The target is the energy transducer TonB from Segatella copri.

Target sequence: LEKKCKYPIEFQKNNLEAYVAIEYKTDQQGYIVKKRVVICDNKKFKKITMEIFNQVKTLKIATTEKIDTIYFQYKIQGSPTLIHSKVDVKIIGYGYNNKSILMK

Starting nanobody sequence: QVQLVESGGGLVQAGGSLRLSCAASRRLSILYVMAWFRQAPGKEREFVAKISWGDGTTTYGDSVKGRFTISRDKGKNTVYLQMDSLKPEDTAVYYCAADFVVFGSVDYNATSYWGQGTQVTVSS

Co-folded model of the target and the binder:
Amino acid sequence: LEKKCKYPIEFQKNNLEAYVAIEYKTDQQGYIVKKRVVICDNKKFKKITMEIFNQVKTLKIATTEKIDTIYFQYKIQGSPTLIHSKVDVKIIGYGYNNKSILMK
Amino acid sequence: QVQLVESGGGLVQAGGSLRLSCAASRRLSILYVMAWFRQAPGKEREFVAKISWGDGTTTYGDSVKGRFTISRDKGKNTVYLQMDSLKPEDTAVYYCAADFVVFGSVDYNATSYWGQGTQVTVSS
């Protein structure tokens, strides 16, 4: 349902990649009350990553106050870029010529 | 990255019980959902159950409601599937999966982490 919206088509066509981390805090009821981007190595991905993260805004995600960081990586399938050791959410994109290779 | 390893599968007679475990290689984010899927020969993969890692909210597939229970132990980074009142149609390879809580379906998602699967066989 949301696969293609996660990685903008224009970014995929241009083989753009990113590593983005968001620090957040929950209240005592488990809802997010603060958030900020703490790592972003490609600024074009900052807004879309926050838009993805904001979908948790109305969800109860904990039972107590927590401070934590979630790590996103946008990687084009088949690129030489390594998956970071600290990655929670892998978002895989397909470059202009890579779709036929990934139809398995 | 996260590696998931299932265990606890086996052969059991109809009406019996099994408990599956899925251990994650490291601490999971509270923004994760853990899920069980199953796939019988010649069939598409079917959702079984999911649990939100942070708050423990559970959801079940219609075919297993009332018979299966998903649970988690955050300290052990492990999710469990208790399977009671087993039927021959529950025979399948059972897969553990994890994904970010807002990505709707874990199935076929390139962002998901998947285990290798564990076989459950229910004899009549």

All structures and binding changes described here are computed predictions, and none has been confirmed by measurement.

When L31F+V102G is introduced into the starting nanobody, predicted binding declines. The binder's L31, in CDR1, nestles among the target's Y24, F53, V56, I61 and I70, while V102, in CDR3, rests against target Q55 and V56. The variant cannot be placed reliably, so crowding at one site and lost packing at the other are both possible. The starting sequence remains the working design.

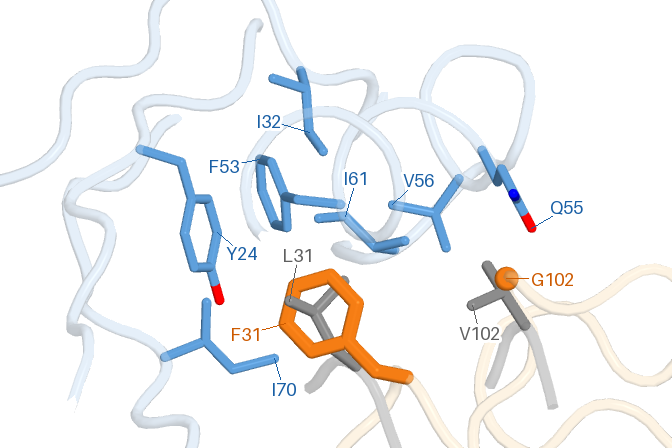
L31F+V102G, with old side chains in gray, new ones in orange, and target residues including Y24, F53, Q55 and V56 in blue. Only one of the repeated predictions is pictured each time, with dashes for its possible hydrogen bonds; only those that persist from model to model count as bonds in the text.

The R27Y variant is predicted to bind TonB less well. In CDR1, R27 forms a salt bridge with target D68, which a neutral tyrosine cannot reproduce. That loss may explain the result, though the tyrosine's own contacts are uncertain. R27 stays.

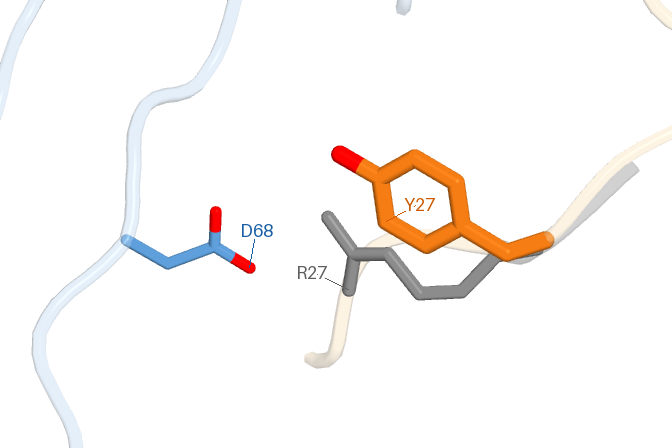
R27Y beside target D68.

Put simply, G54T is expected to make the binder stick far less tightly. This CDR2 glycine only grazes target I61 and A62, and the variant has no dependable pose, so contacts explain little. The loop may need glycine's small size or backbone freedom, and the mutation is dropped.

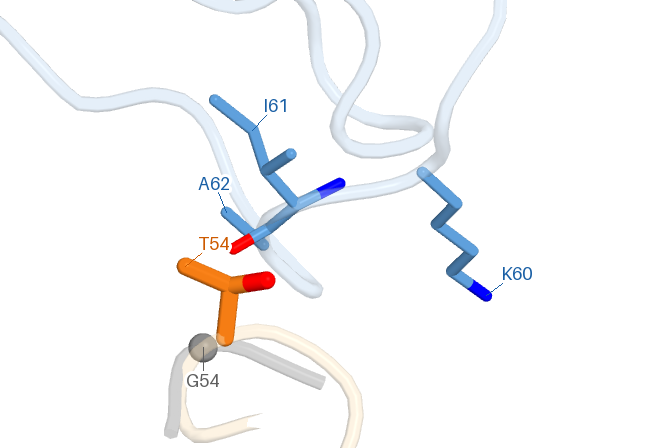
G54T laid onto the earlier design's pose, near target K60, I61 and A62.

When L31Q enters the working design, modelled binding falls sharply. Glutamine brings a polar amide to the largely hydrophobic pocket around target F53, V56 and I70, where leucine was sheltered from water. No clear binding geometry emerges, plausibly because burying an amide without hydrogen-bond partners is costly. Leucine is retained.

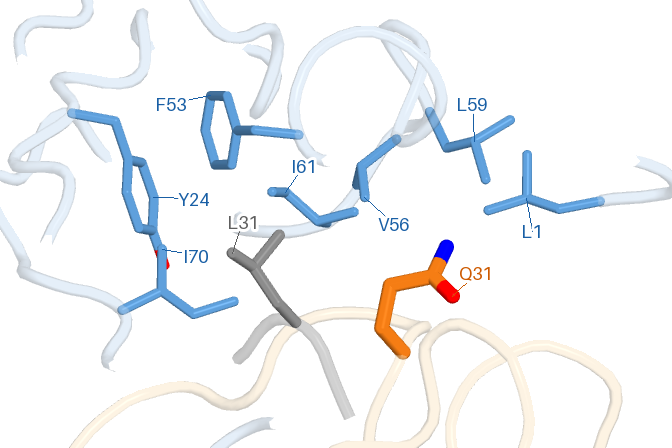
L31Q among target Y24, F53, V56, I61 and I70.

The R27Y+L31I variant binds much worse in the prediction and is set aside. It gives up the salt bridge to target D68 and moves the branch of the pocket-filling side chain closer to the backbone. The drop is larger than with R27Y alone, suggesting that shape matters in this pocket as well as hydrophobicity, although the new contacts are unresolved.

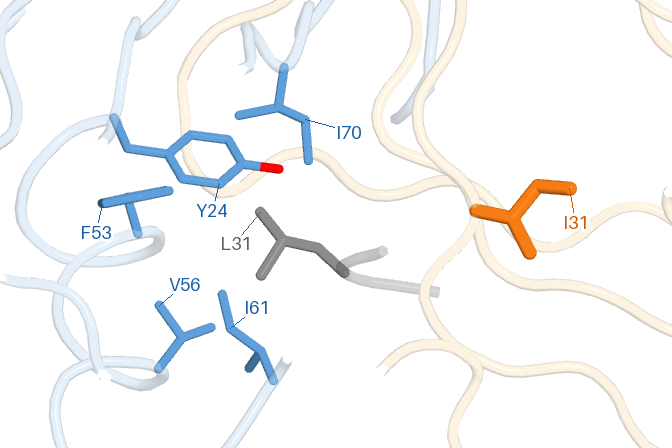
L31I laid onto the earlier design's pose, among target Y24, F53, V56, I61 and I70.

In short, Y32F is predicted to make the binder stick far more tightly. The CDR1 tyrosine lies against target D88 and hydrogen-bonds to its backbone. Phenylalanine gives up that bond, keeps the packing and also reaches target V89. Without the hydroxyl, the ring may settle more snugly, a reminder that a hydrogen bond does not always repay the cost of burying a polar group. Y32F joins the working design.

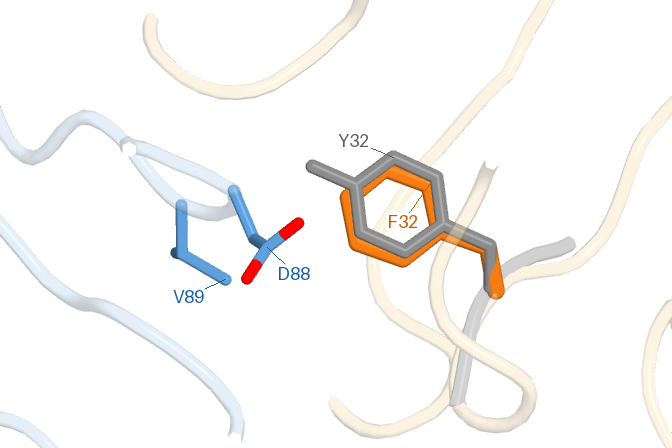
Y32F beside target D88 and V89.

When F100Y+A110F is added, computed binding declines steeply. In CDR3, F100 sits among target I52, V56, I70, F72 and V89, and A110 touches target I92. A hydroxyl may be unwelcome in that oily patch, or a ring may not fit where alanine did. This step yields no trustworthy pose and cannot separate the two, so neither is kept.

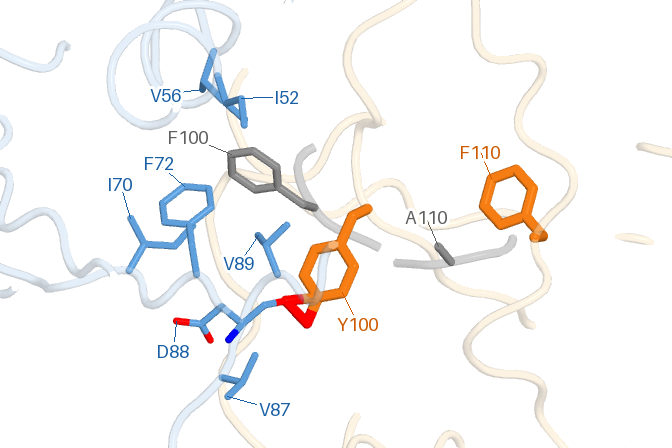
F100Y+A110F with target residues including I52, V56, I70, F72 and V89.

The L31F variant is predicted to bind far worse. The ring keeps leucine's pocket partners and adds target I32, but elsewhere the binder's F32 loses target V89 and its D55 loses target A62. The larger side chain seems to gain its local contact at the expense of the surrounding fit, and L31 stays.

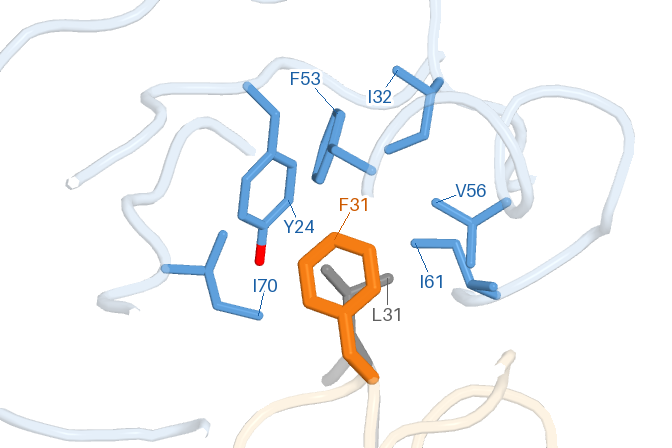
L31F among target Y24, I32, F53, V56, I61 and I70.

Put simply, V101I is expected to leave the binder sticking about as before. Both valine and isoleucine at this CDR3 position lean on target L59, and the extra carbon finds no new partner. The working design keeps valine.

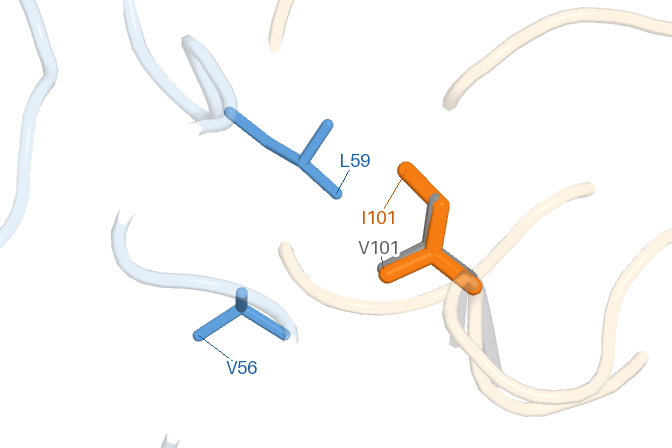
V101I near target V56 and L59.

When R26V+T111I is introduced, predicted binding weakens greatly. The CDR1 residue R26 forms a salt bridge with target D88 and a hydrogen bond to the backbone of target V87, and a valine side chain can do neither. In CDR3, T111 lies against target I91. Losing the arginine is a plausible cause, but the mutations come together and the variant's placement is uncertain. Both are discarded.

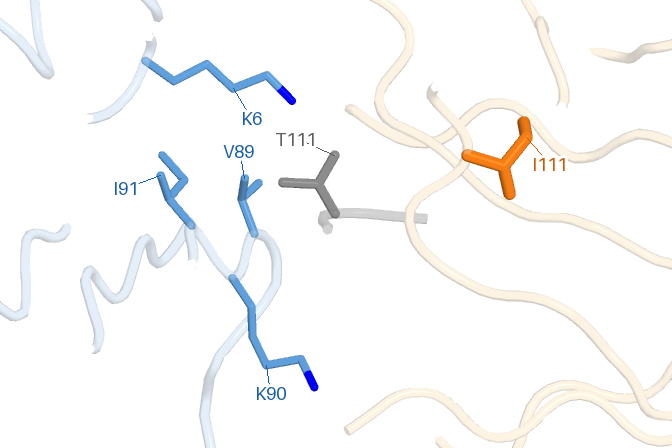
T111I laid onto the earlier design's pose, near target K6, V89, K90 and I91.

The S29K+D55S variant is modelled as a much weaker binder, with no settled pose. In CDR1, S29 lightly brushes target Y24, I70 and D88, where a long, charged lysine may lack room. In CDR2, D55 rests on target K60 and A62, and serine would offer them less surface. Either could contribute, and neither is carried forward.

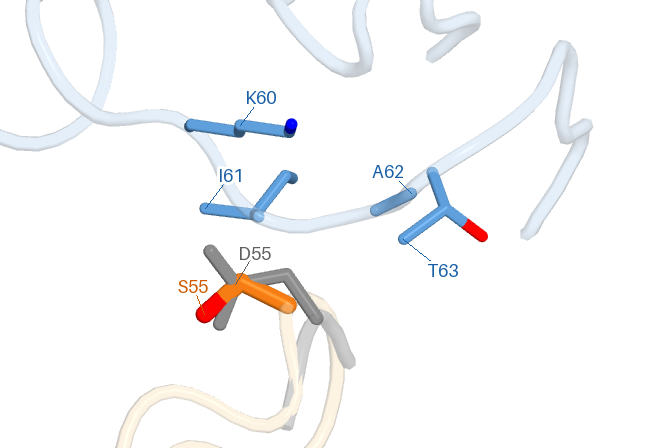
D55S laid onto the earlier design's pose, beside target K60, I61, A62 and T63.

In plain terms, F100Q is predicted to loosen the binder's grip severely. It swaps the ring bedded among target I52, V56, I70, F72 and V89 for a flexible polar chain, whose contacts cannot be assigned. As a lone mutation, it points to hydrophobic packing here as a mainstay of the interface. F100 remains.

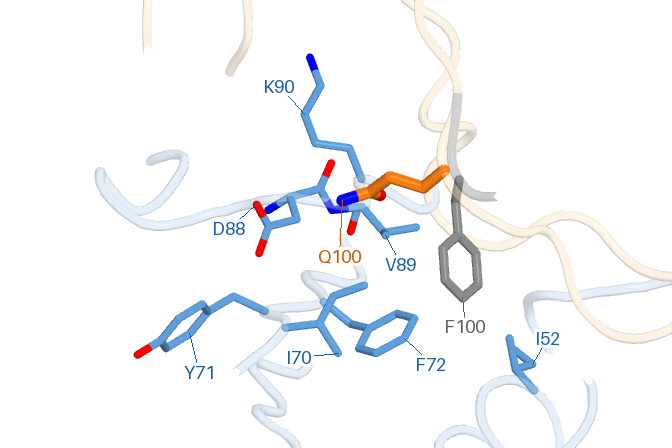
F100Q laid onto the earlier design's pose, with target residues including I52, I70, F72 and V89.

When D55T is introduced into the working design, predicted binding improves. Threonine preserves aspartate's contacts with target K60 and A62 and adds I61, on the same target loop. Its methyl group and lack of charge probably suit that partly nonpolar surface, even with a lysine nearby. D55T is carried forward alongside Y32F.

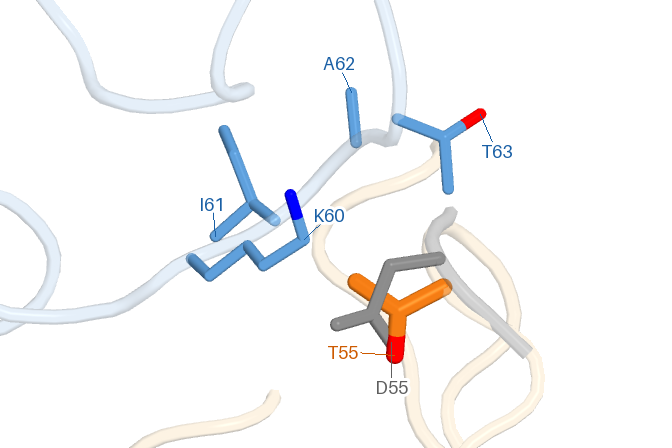
D55T beside target K60, I61, A62 and T63.

The F32L+Y113F variant is expected to bind far less well. The binder's F32 covers target D88 and V89, while Y113, in CDR3, lies against target D88 and K90 and hydrogen-bonds to the D88 backbone. The pair removes a flat ring and a hydroxyl facing the same stretch of TonB. No convincing complex results, either loss could be responsible, and both mutations are dropped.

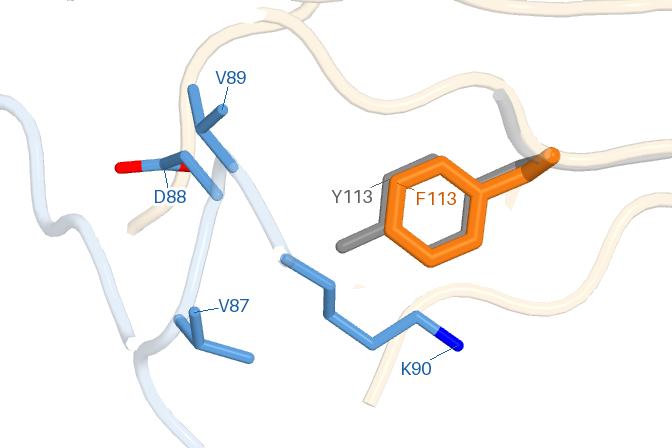
Y113F laid onto the earlier design's pose, along target V87, D88, V89 and K90.

Put simply, L31G+G104P makes the binder stick much less tightly in the prediction. Glycine would vacate the pocket around target F53 and I70, while proline would stiffen CDR3 where G104 only skims target E2. The empty pocket fits the earlier results at binder position 31, but the variant has no reliable pose and proline may share the blame. Neither is kept.

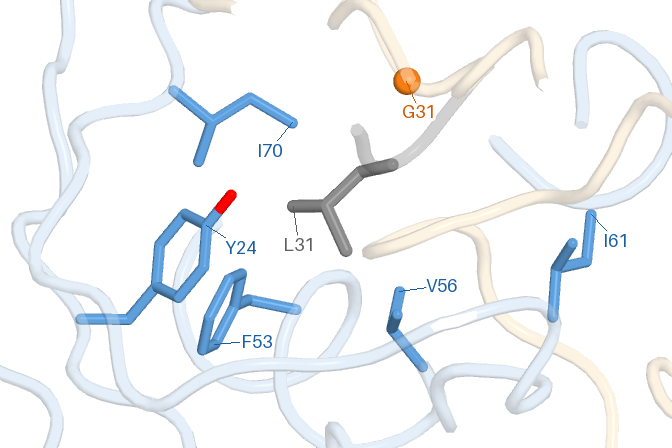
L31G among target Y24, F53, V56, I61 and I70.

When L31S+N109P is introduced, computed binding drops heavily, and the binder's position becomes uncertain. Serine is probably too small and polar for leucine's pocket. The CDR3 residue N109 initially hydrogen-bonds to target K6 but by this step only brushes target Y94, so any harm from proline may come through loop shape. The working design is unchanged.

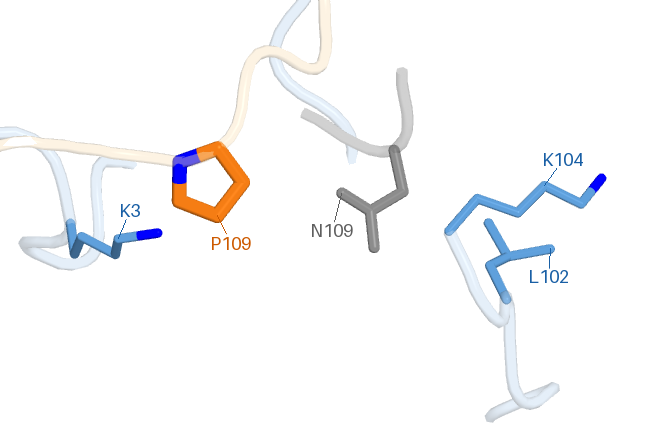
N109P laid onto the earlier design's pose, with target K3, L102 and K104.

The F103W variant is predicted to bind about equally well. In CDR3, F103 contacts target K6, I52 and V89, and tryptophan keeps these while extending to target I91. The site appears to have room for a larger ring without rewarding it, so phenylalanine stays.

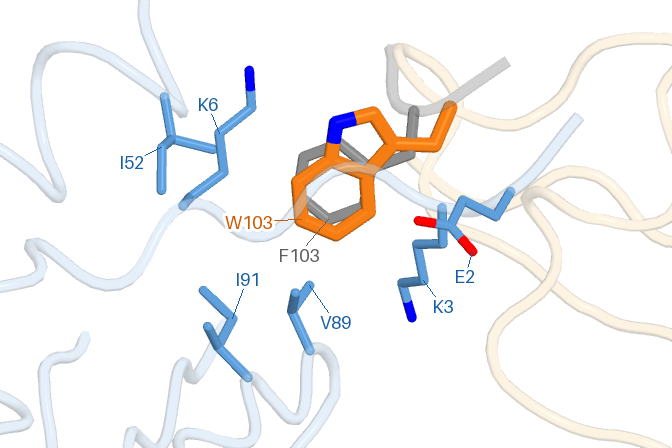
F103W with target residues including K6, I52, V89 and I91.

In short, S29T is expected to make the binder hold on far less tightly. Where serine makes only glancing contact with target Y24, I70 and D88, threonine presses on I70 and D88, and the nanobody shifts. Its framework Q1 loses both its packing with target I83 and its backbone hydrogen bond with target S85, and its I30 leaves target K66. The added methyl group seems to act as a wedge, and serine is retained.

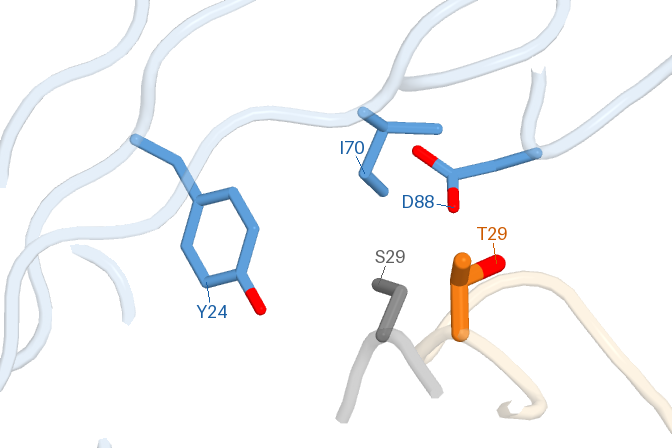
S29T near target Y24, I70 and D88.

When V102I+G104L is introduced, modelled binding improves. At binder position 102, isoleucine keeps valine's contact with target Q55 and trades target V56 for target L1. At position 104, glycine's faint touch on target E2 gives way to a leucine with no consistent partner. Altered packing or a better-shaped CDR3 might help, but the contacts do not show which mutation is responsible. Both are kept.

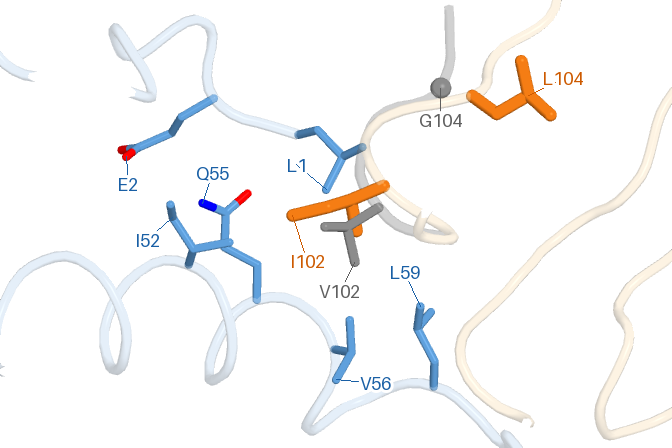
V102I+G104L with target residues including L1, E2, Q55 and V56.

The best design overall carries Y32F+D55T+V102I+G104L. It is predicted to bind far better than the starting nanobody, and its interface is modelled with confidence.

Final sequence: QVQLVESGGGLVQAGGSLRLSCAASRRLSILFVMAWFRQAPGKEREFVAKISWGTGTTTYGDSVKGRFTISRDKGKNTVYLQMDSLKPEDTAVYYCAADFVIFLSVDYNATSYWGQGTQVTVSS

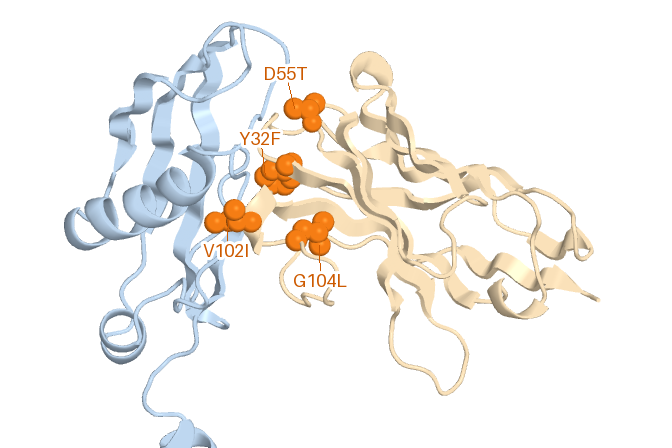
The whole final complex, with the target in pale blue, the binder in pale orange and the side chains that differ from the start as orange spheres.

Against this target, the predictions favor a binder anchored by closely fitted hydrophobic side chains: leucine at 31, in the pocket lined by target Y24, F53, V56, I61 and I70, and phenylalanine at 100, in the adjoining patch around target I52, F72 and V89. Around them, they favor phenylalanine at 32, against target D88 and V89, and threonine at 55, on the target loop from K60 to A62. Binder positions 101 to 104 are more accommodating, accepting valine or isoleucine at 101 and phenylalanine or tryptophan at 103, and benefiting from I102 and L104 as a pair.

The favored design also keeps polar links from the binder's Q1, R26 and Y113 to the target stretch from S85 to D88, although no step isolates their worth. Arginine is preferred to tyrosine at binder position 27, even though its salt bridge is absent from the final model. The changes to avoid are polar groups at binder positions 31 and 100, a different size or shape at 31, and extra bulk at S29 or G54, where residues that scarcely meet the target still appear to need small side chains.